A phenylalanine, the first of a pair set between two prolines, stood out in the target site on arsenate reductase ArsC. Its loop lay near a helix and a strand, and the binder was an 82-residue miniprotein with two helices.

Target sequence: MEARTLKVLFVCVRNAARSQMAEAWLNHLQPDLAQAKSAGFEPGILDPNTVQVMKEVGIDISNSPTKGVLDLFSRGERFDRVIGVSDQSADERCPFFPGLTERLFWSFPNPAHFEGTEEEKLDQTRALRDDIKAHIEKWAAEEKKRQAAVATHAQTQAQAEAKTQEAEAKA

Starting binder: SKKEKIKKILKKKYKAAFKEAYEDDKENFKARKKYKKDKADEKTSKEKIKKEKKIAEKKDKEEFKLFKELHKIFKEMKKVNQ

This is the structural model for those sequences.
């Protein structure tokens, strides 16, 4: 059965940390299921702590550009899923993209607001990295189940149609 | 300065356009969800499905228009910041 690779867009405001982590994790963990991009409405500067903590798990995003949602839109890019990864409790929402797409919202704290020593900020950034990973693993498992269920339903319908056509030809 | 006044005007315009697009997207999402649900329900009349499709298509066109306007404002802001 032909695999359907989903186009996924992760969105936060600056595209500096959370959406970059999510893009990197999904592409690393589930390359057959999805191709991910990330963007922001006000693209900023890639967060050095984010680069460091992703490198600790073997993923190098040091050269990843920050991208504009509106620039992707102007180029005619389309996505099957748009997932907002901003902090919804802080009213930081801007997770949308026009077209026929499924929209999801995952709330994560903004690392720009982490407090403490530099090591304490890195620990909070590590926790964020791992929380995003866990959300992606859960989402991917649910998406694979959904695709398997759709494939089973299509197979059952085709079998039922073949039996009906065979019966009609015999009568 | 003249440049600072223009930046402030464009920032305000951008925020207003973003808010309008965001609120329209919420309405568009509701219309598309209703259409998909009722289209899948065999008991829904063909007339109702056709009407809901038109509503969803109209809202999608409005969303694209709002995004185009937002993009135009964004480009103007980038130009002023150069």
């Amino acid at each position: 059965m032909e695999a359907r690779t989903l186009k996924v867009l992760f969105v936060c405001v600056r595209n500096a940390a959370r959406s970059q982590m999510a893009e990197a994790w999904l592409n690393h963990l589930q390359p057959d299921l999805a191709q991910a991009k990330s963007a922001g409405f006000e693209p900023g500067i890639l967060d050095p702590n984010t680069v460091q903590v992703m490198k600790e798990v073997g993923i190098d995003i040091s050269n990843s550009p920050t991208k504009g949602v509106l620039d992707l839109f102007s180029r005619g890019e389309r996505f099957d899923r748009v997932i907002g990864v901003s902090d919804q409790s802080a009213d930081e929402r801007c997770p949308f993209f026009p077209g026929l797409t499924e929209r999801l919202f995952w709330s994560f704290p903004n690392p720009a607001h982490f407090e403490g020593t530099e090591e304490e900020k890195l620990d909070q950034t590590r926790a964020l990295r791992d929380d995003i990973k866990a959300h992606i693993e859960k989402w991917a498992a649910e998406e694979k189940k959904r695709q398997a269920a759709v494939a089973t339903h299509a197979q059952t319908q085709a079998q039922a149609e073949a039996k009906t056509q065979e019966a009609e030809a015999k009568a | 300065s003249k440049k600072e006044k223009i930046k402030k005007i464009l920032k305000k315009k951008y925020k207003a356009a973003f808010k309008e697009a965001y609120e329209d997207d919420k309405e568009n999402f509701k219309a598309r969800k209703k259409y998909k649900k009722d289209k899948a329900d065999e008991k829904t009349s063909k007339e109702k499905i056709k009407k809901e499709k038109k509503i969803a298509e109209k809202k999608d066109k409005e969303e694209f228009k709002l995004f185009k306007e937002l993009h135009k404002i964004f480009k103007e802001m980038k130009k002023v910041n150069q």

All structures and outcomes here came from computational prediction, and real binding may differ. Each step was made on the best design so far, called the reference, and compared with it.

## Step 1: Positions 29 and 32

F29W/R32I gave a large predicted gain and became the reference. The starting binder could not be placed reliably on the target. Now, from the binder's first helix, Trp29 lay against target Arg103 and Ile32 against target Leu100. An indole offers arginine a broad face, and isoleucine suits a nonpolar neighbour, so either change or both could have helped.

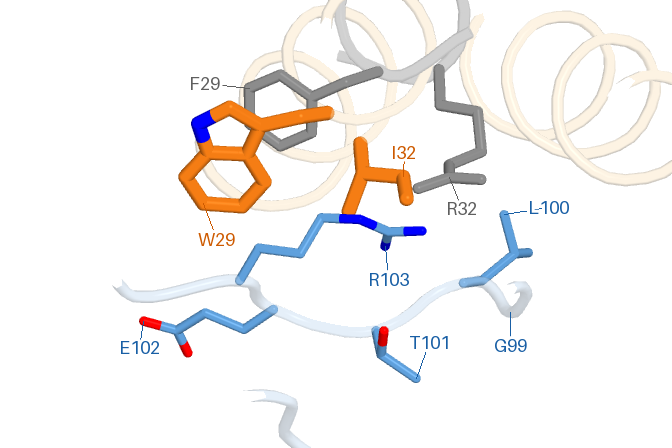
R32I and F29W beside target residues Gly99 to Arg103, with old side chains in gray, new ones in orange and target residues in blue. Only one of the repeated predictions is pictured each time, with dashes for its possible hydrogen bonds; the text follows the consensus of the predictions, so the two can differ.

## Step 2: Positions 22, 53, 68 and 71

Predicted binding was stronger with Y22E/K53L/K68Q/H71Y, and all four changes were carried forward. Binder Tyr22 had rested against target Arg93, Cys94 and Phe96, whereas Glu22 hydrogen-bonded to the Cys94 backbone while still touching Phe96. On the binder's second helix, Leu53 newly grazed target Leu100, Gln68 stayed on target Phe73, and Tyr71 stayed on target Leu70 and Ser74. The new hydrogen bond or the larger ring at 71 may have contributed, but neither was tested alone.

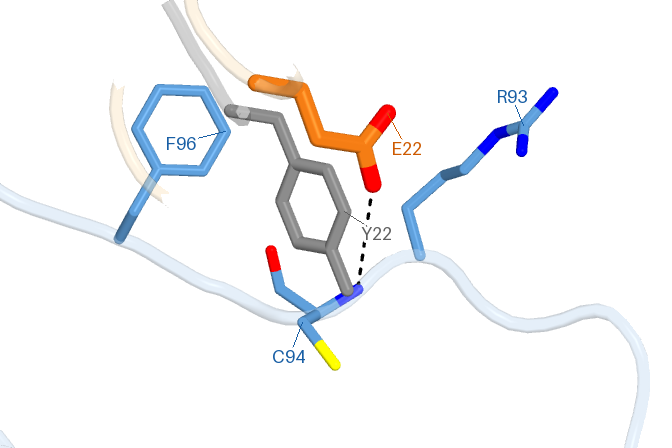
Y22E with target Arg93, Cys94 and Phe96.

## Step 3: Positions 29, 56, 60 and 71

W29D/A56F/D60V/Y71L brought a large predicted loss and was discarded. Binder Asp60 had hydrogen-bonded to the backbone of target Gly99, which a valine side chain cannot do. Binder Asp29 still met target Arg103, but without a ring. Target Leu100 gained closer contact with binder Phe56 but lost binder residues 32 and 60. Binder Leu71 no longer reached target Ser74, and binder Tyr14 left target Leu70. Any of these differences could have mattered.

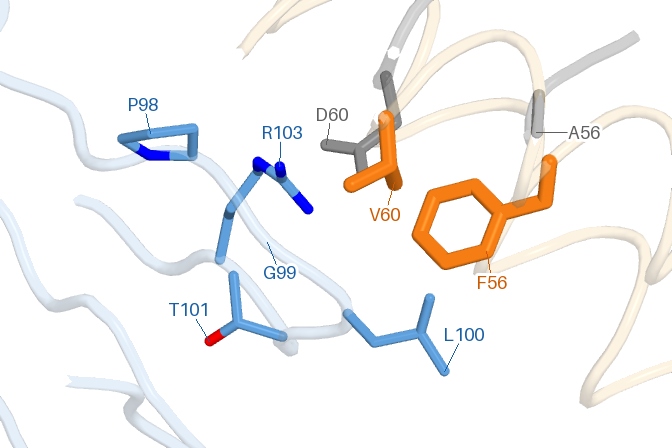
D60V and A56F near target Pro98, Gly99, Leu100, Thr101 and Arg103.

## Step 4: Positions 22 and 67

E22D/F67Y was predicted to be deleterious, so the reference stood. The binder's shorter Asp22 traded the hydrogen bond to target Cys94 for a salt bridge with target Arg93. Binder Phe67 had sat among target Phe41, Leu70, Phe73, Phe96 and Pro98; Tyr67 kept most of that packing and hydrogen-bonded to the Phe96 backbone. However, binder Phe18 and Ala21 lost Phe96, and binder Tyr14 lost target Leu70. The new polar contacts perhaps failed to repay the disturbed packing.

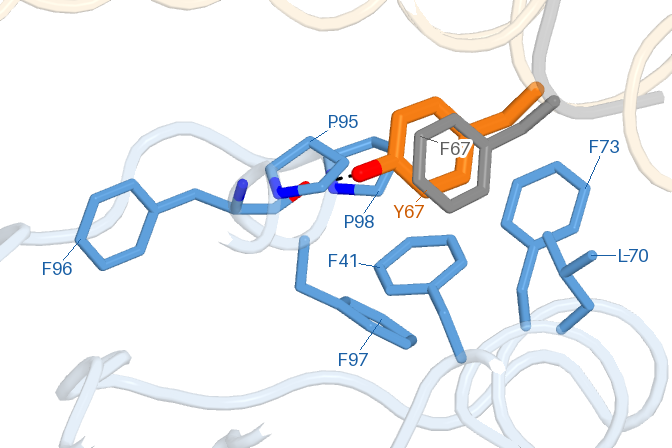
F67Y among target Phe41, Leu70, Phe73 and Pro95 to Pro98.

## Step 5: Positions 18, 60, 64 and 78

With F18T/D60N/F64W/K78N, predicted binding was much weaker, and the set was dropped. No reliable arrangement of the complex emerged, leaving only the old contacts as clues. Binder Phe18 had touched target Phe41, Arg93 and Phe96, binder Asp60 had bonded to target Gly99, and binder Phe64 had leaned on target Phe73. Binder Lys78 had no lasting partner. Removing the ring at 18 or the charge at 60 was a plausible cause.

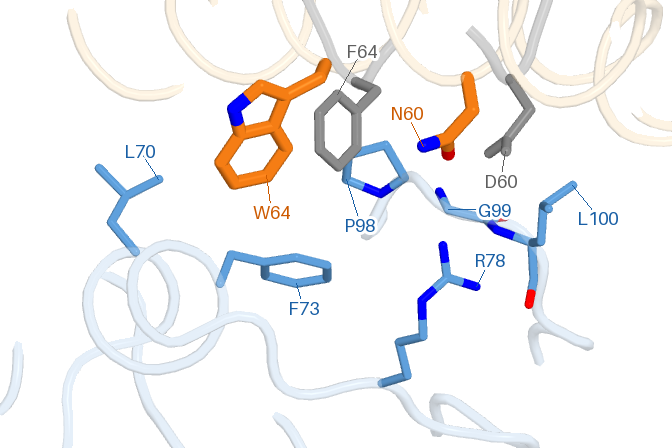
D60N and F64W with target Leu70, Phe73, Arg78 and Pro98 to Leu100.

## Step 6: Positions 36, 57, 67 and 71

A large predicted loss followed K36R/E57D/F67L/Y71F, which was not kept. The binder's placement again became uncertain. Its Lys36 and Glu57 had only brushed target Glu102 and Leu100, respectively, while its Phe67 and Tyr71 had both pressed against the target helix. The aromatic positions therefore seemed the likelier source of the loss.

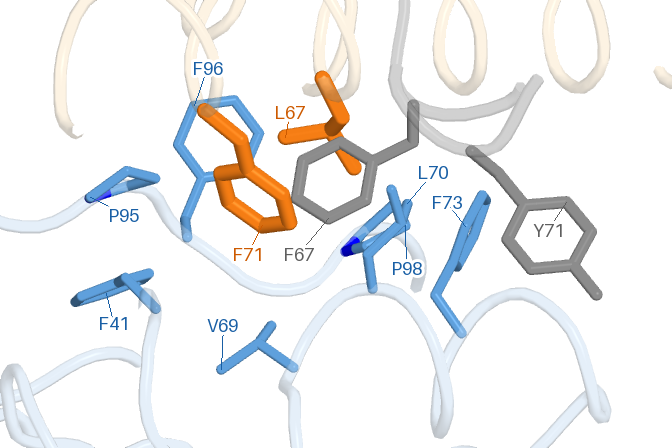
F67L and Y71F near target Phe41, Leu70, Phe73, Phe96 and Pro98.

## Step 7: Positions 22, 60, 63 and 70

E22L/D60N/E63I/L70I was predicted to be strongly deleterious and was set aside. It removed the binder carboxylates that had engaged the backbones of target Cys94 and Gly99, along with binder Glu63, the salt-bridge partner of target Arg103. It also reshaped binder Leu70, which had touched the target's own Leu70. Losing several polar anchors together may explain the result, though there was no trustworthy complex to inspect.

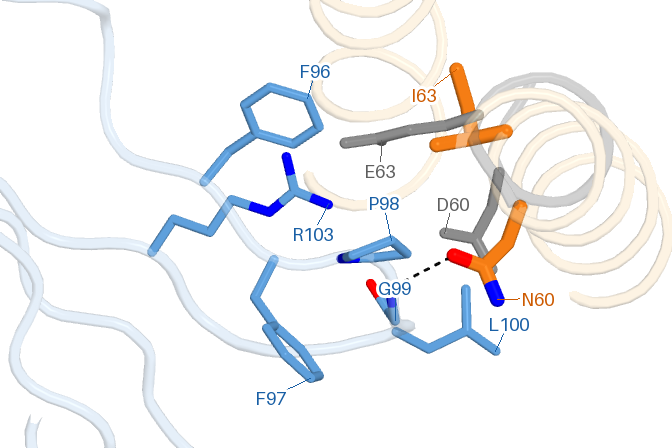
D60N and E63I beside target Phe96 to Leu100 and Arg103.

## Step 8: Positions 22 and 64

E22R/F64D was predicted to be neutral, leaving the reference in place. Binder Arg22 still touched target Phe96, but gave up the backbone hydrogen bond and put positive charge near target Arg93. Binder Asp64 remained against target Phe73. These contacts did not explain the tolerance, and opposing effects may have cancelled.

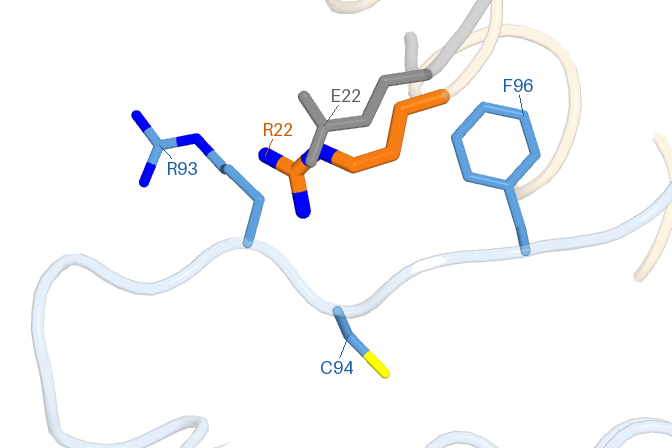
E22R with target Arg93, Cys94 and Phe96.

## Step 9: Position 64

F64R was predicted to be beneficial and entered the reference. Binder Arg64 retained the phenylalanine's contact with target Phe73 and also reached target Pro98. Arginine's long chain can pack against rings, and this may have outweighed repulsion from nearby target Arg78.

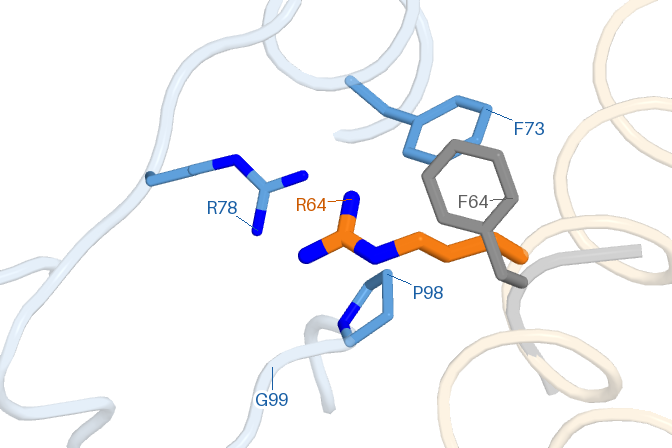
F64R beside target Phe73, Arg78, Pro98 and Gly99.

## Step 10: Position 25

D25S produced a predicted gain and was kept. On the binder's first helix, Asp25 had touched target Phe96 and formed a salt bridge with target Arg103. Ser25 instead lay against target Pro95, hydrogen-bonded to the Phe96 backbone, and bonded to Arg103 through both its backbone and its side chain. Binder Phe18 and Ala21 shifted from Phe96 to Pro95, and Phe18 also exchanged target Arg93 for Cys94. A small hydroxyl side chain apparently fitted this loop better than a carboxylate.

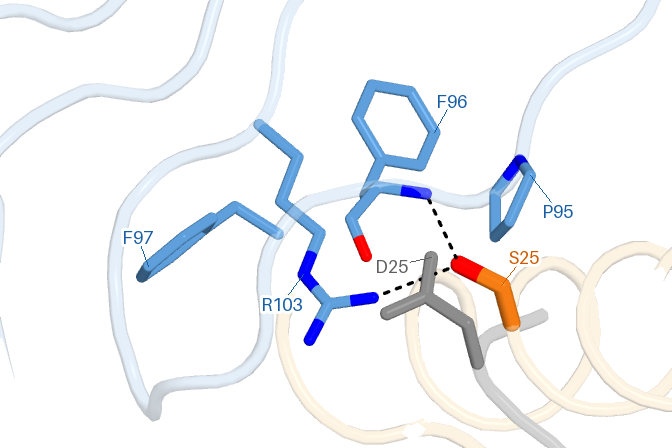
D25S with target Pro95, Phe96, Phe97 and Arg103.

## Step 11: Position 2

K2L left predicted binding about the same and was not adopted. Neither side chain, near the start of the binder's first helix, made lasting contact with the target.

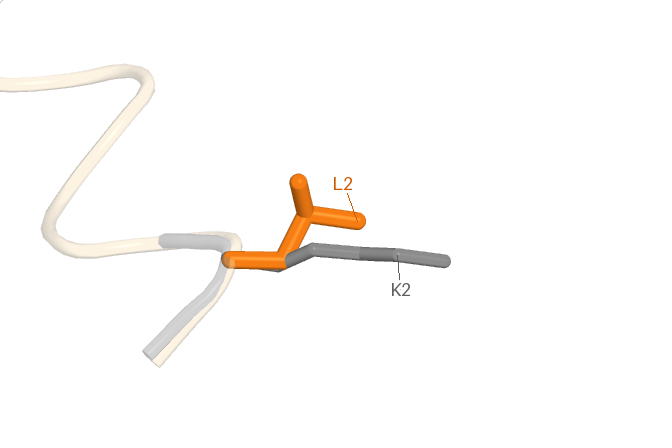
K2L, with no target residue near enough to draw.

## Step 12: Position 50

For K50A the prediction was neutral, and the reference kept its lysine. Both residues at this second-helix position lacked a regular target partner, which probably explained the indifference.

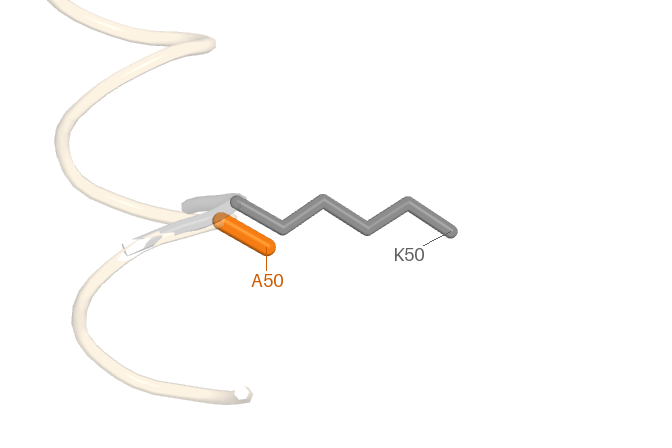
K50A, with no target residue within drawing range.

## Step 13: Position 75

K75Q brought neither a predicted gain nor a loss and was not carried forward. Binder Gln75 grazed target Asp71, where lysine had made no persistent contact. So light a touch seemed to count for little.

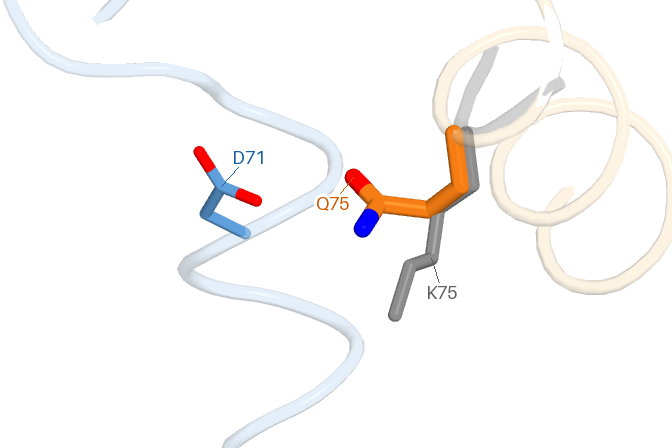
K75Q near target Asp71.

## Step 14: Position 67

Predicted binding was weaker with F67L alone, so the phenylalanine stayed. Binder Phe67 had by now nestled among target Phe41, Leu70, Phe73, Pro95, Phe97 and Pro98, while Leu67 reached only Phe73, Phe96 and Pro98. Binder Phe18 and Ala21 returned to Phe96, and binder Tyr14 lost target Leu70. Leucine was probably too small to span this hydrophobic pocket, which may also have contributed to the loss in step 6.

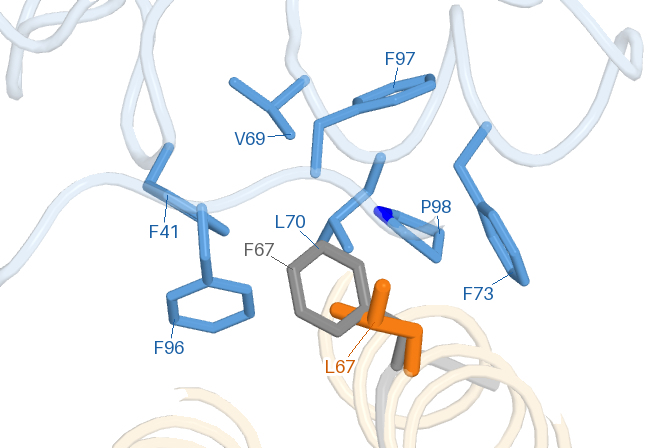
F67L among target Phe41, Val69, Leu70, Phe73 and Phe96 to Pro98.

## Step 15: Position 14

Y14L led to a predicted loss and was rejected. Binder Tyr14 had reached from the first helix to target Leu70, whereas Leu14 found no consistent partner. A new salt bridge between binder Glu22 and target Arg93 did not compensate, suggesting that the ring's reach mattered.

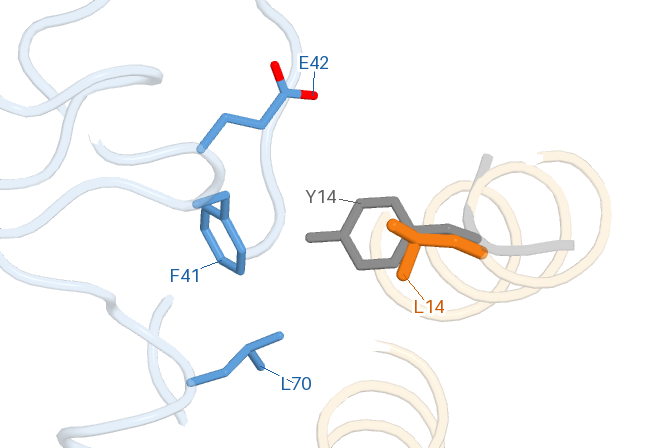
Y14L near target Phe41, Glu42 and Leu70.

## The resulting design

The best design was the reference from step 10, with predicted binding far stronger than at the start. It carried Y22E/D25S/F29W/R32I/K53L/F64R/K68Q/H71Y.

Final binder: SKKEKIKKILKKKYKAAFKEAEEDSKENWKAIKKYKKDKADEKTSKEKIKKELKIAEKKDKEERKLFQELYKIFKEMKKVNQ

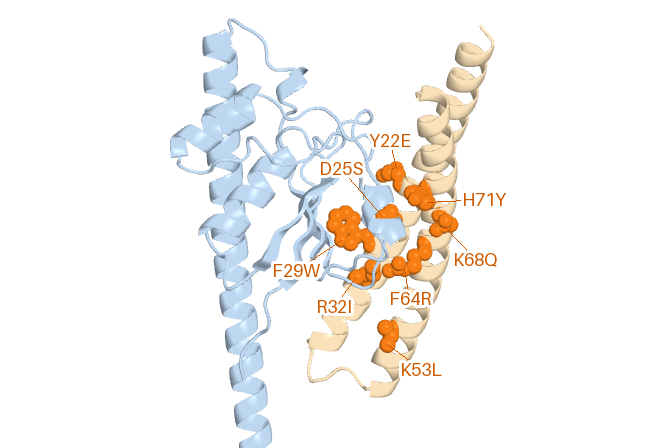
The whole final complex, with the target in pale blue, the binder in pale orange and side chains that differ from the start as orange spheres.

Against this target, the predictions favored aromatic packing across the helix and the proline-rich loop. Binder Phe67 filled the central pocket and binder Tyr14 reached target Leu70, and each outperformed leucine in a single change. Binder Phe18, Leu70, Tyr71 and Phe74 extended that surface. Single changes also favored a small hydrogen-bonding serine at binder position 25 and a long arginine at 64.

Evidence from combined changes pointed to a broad ring at binder position 29 facing target Arg103, and a nonpolar side chain at 32 facing target Leu100. It also supported keeping acids at 60 and 63, for the target's Gly99 backbone and Arg103. Binder positions 2, 50 and 75 tolerated the changes tried.

The predictions argued against shrinking the interface rings or stripping several acidic anchors at once. They also argued against choosing a salt bridge at the expense of close packing and hydrogen bonds to the target loop's backbone.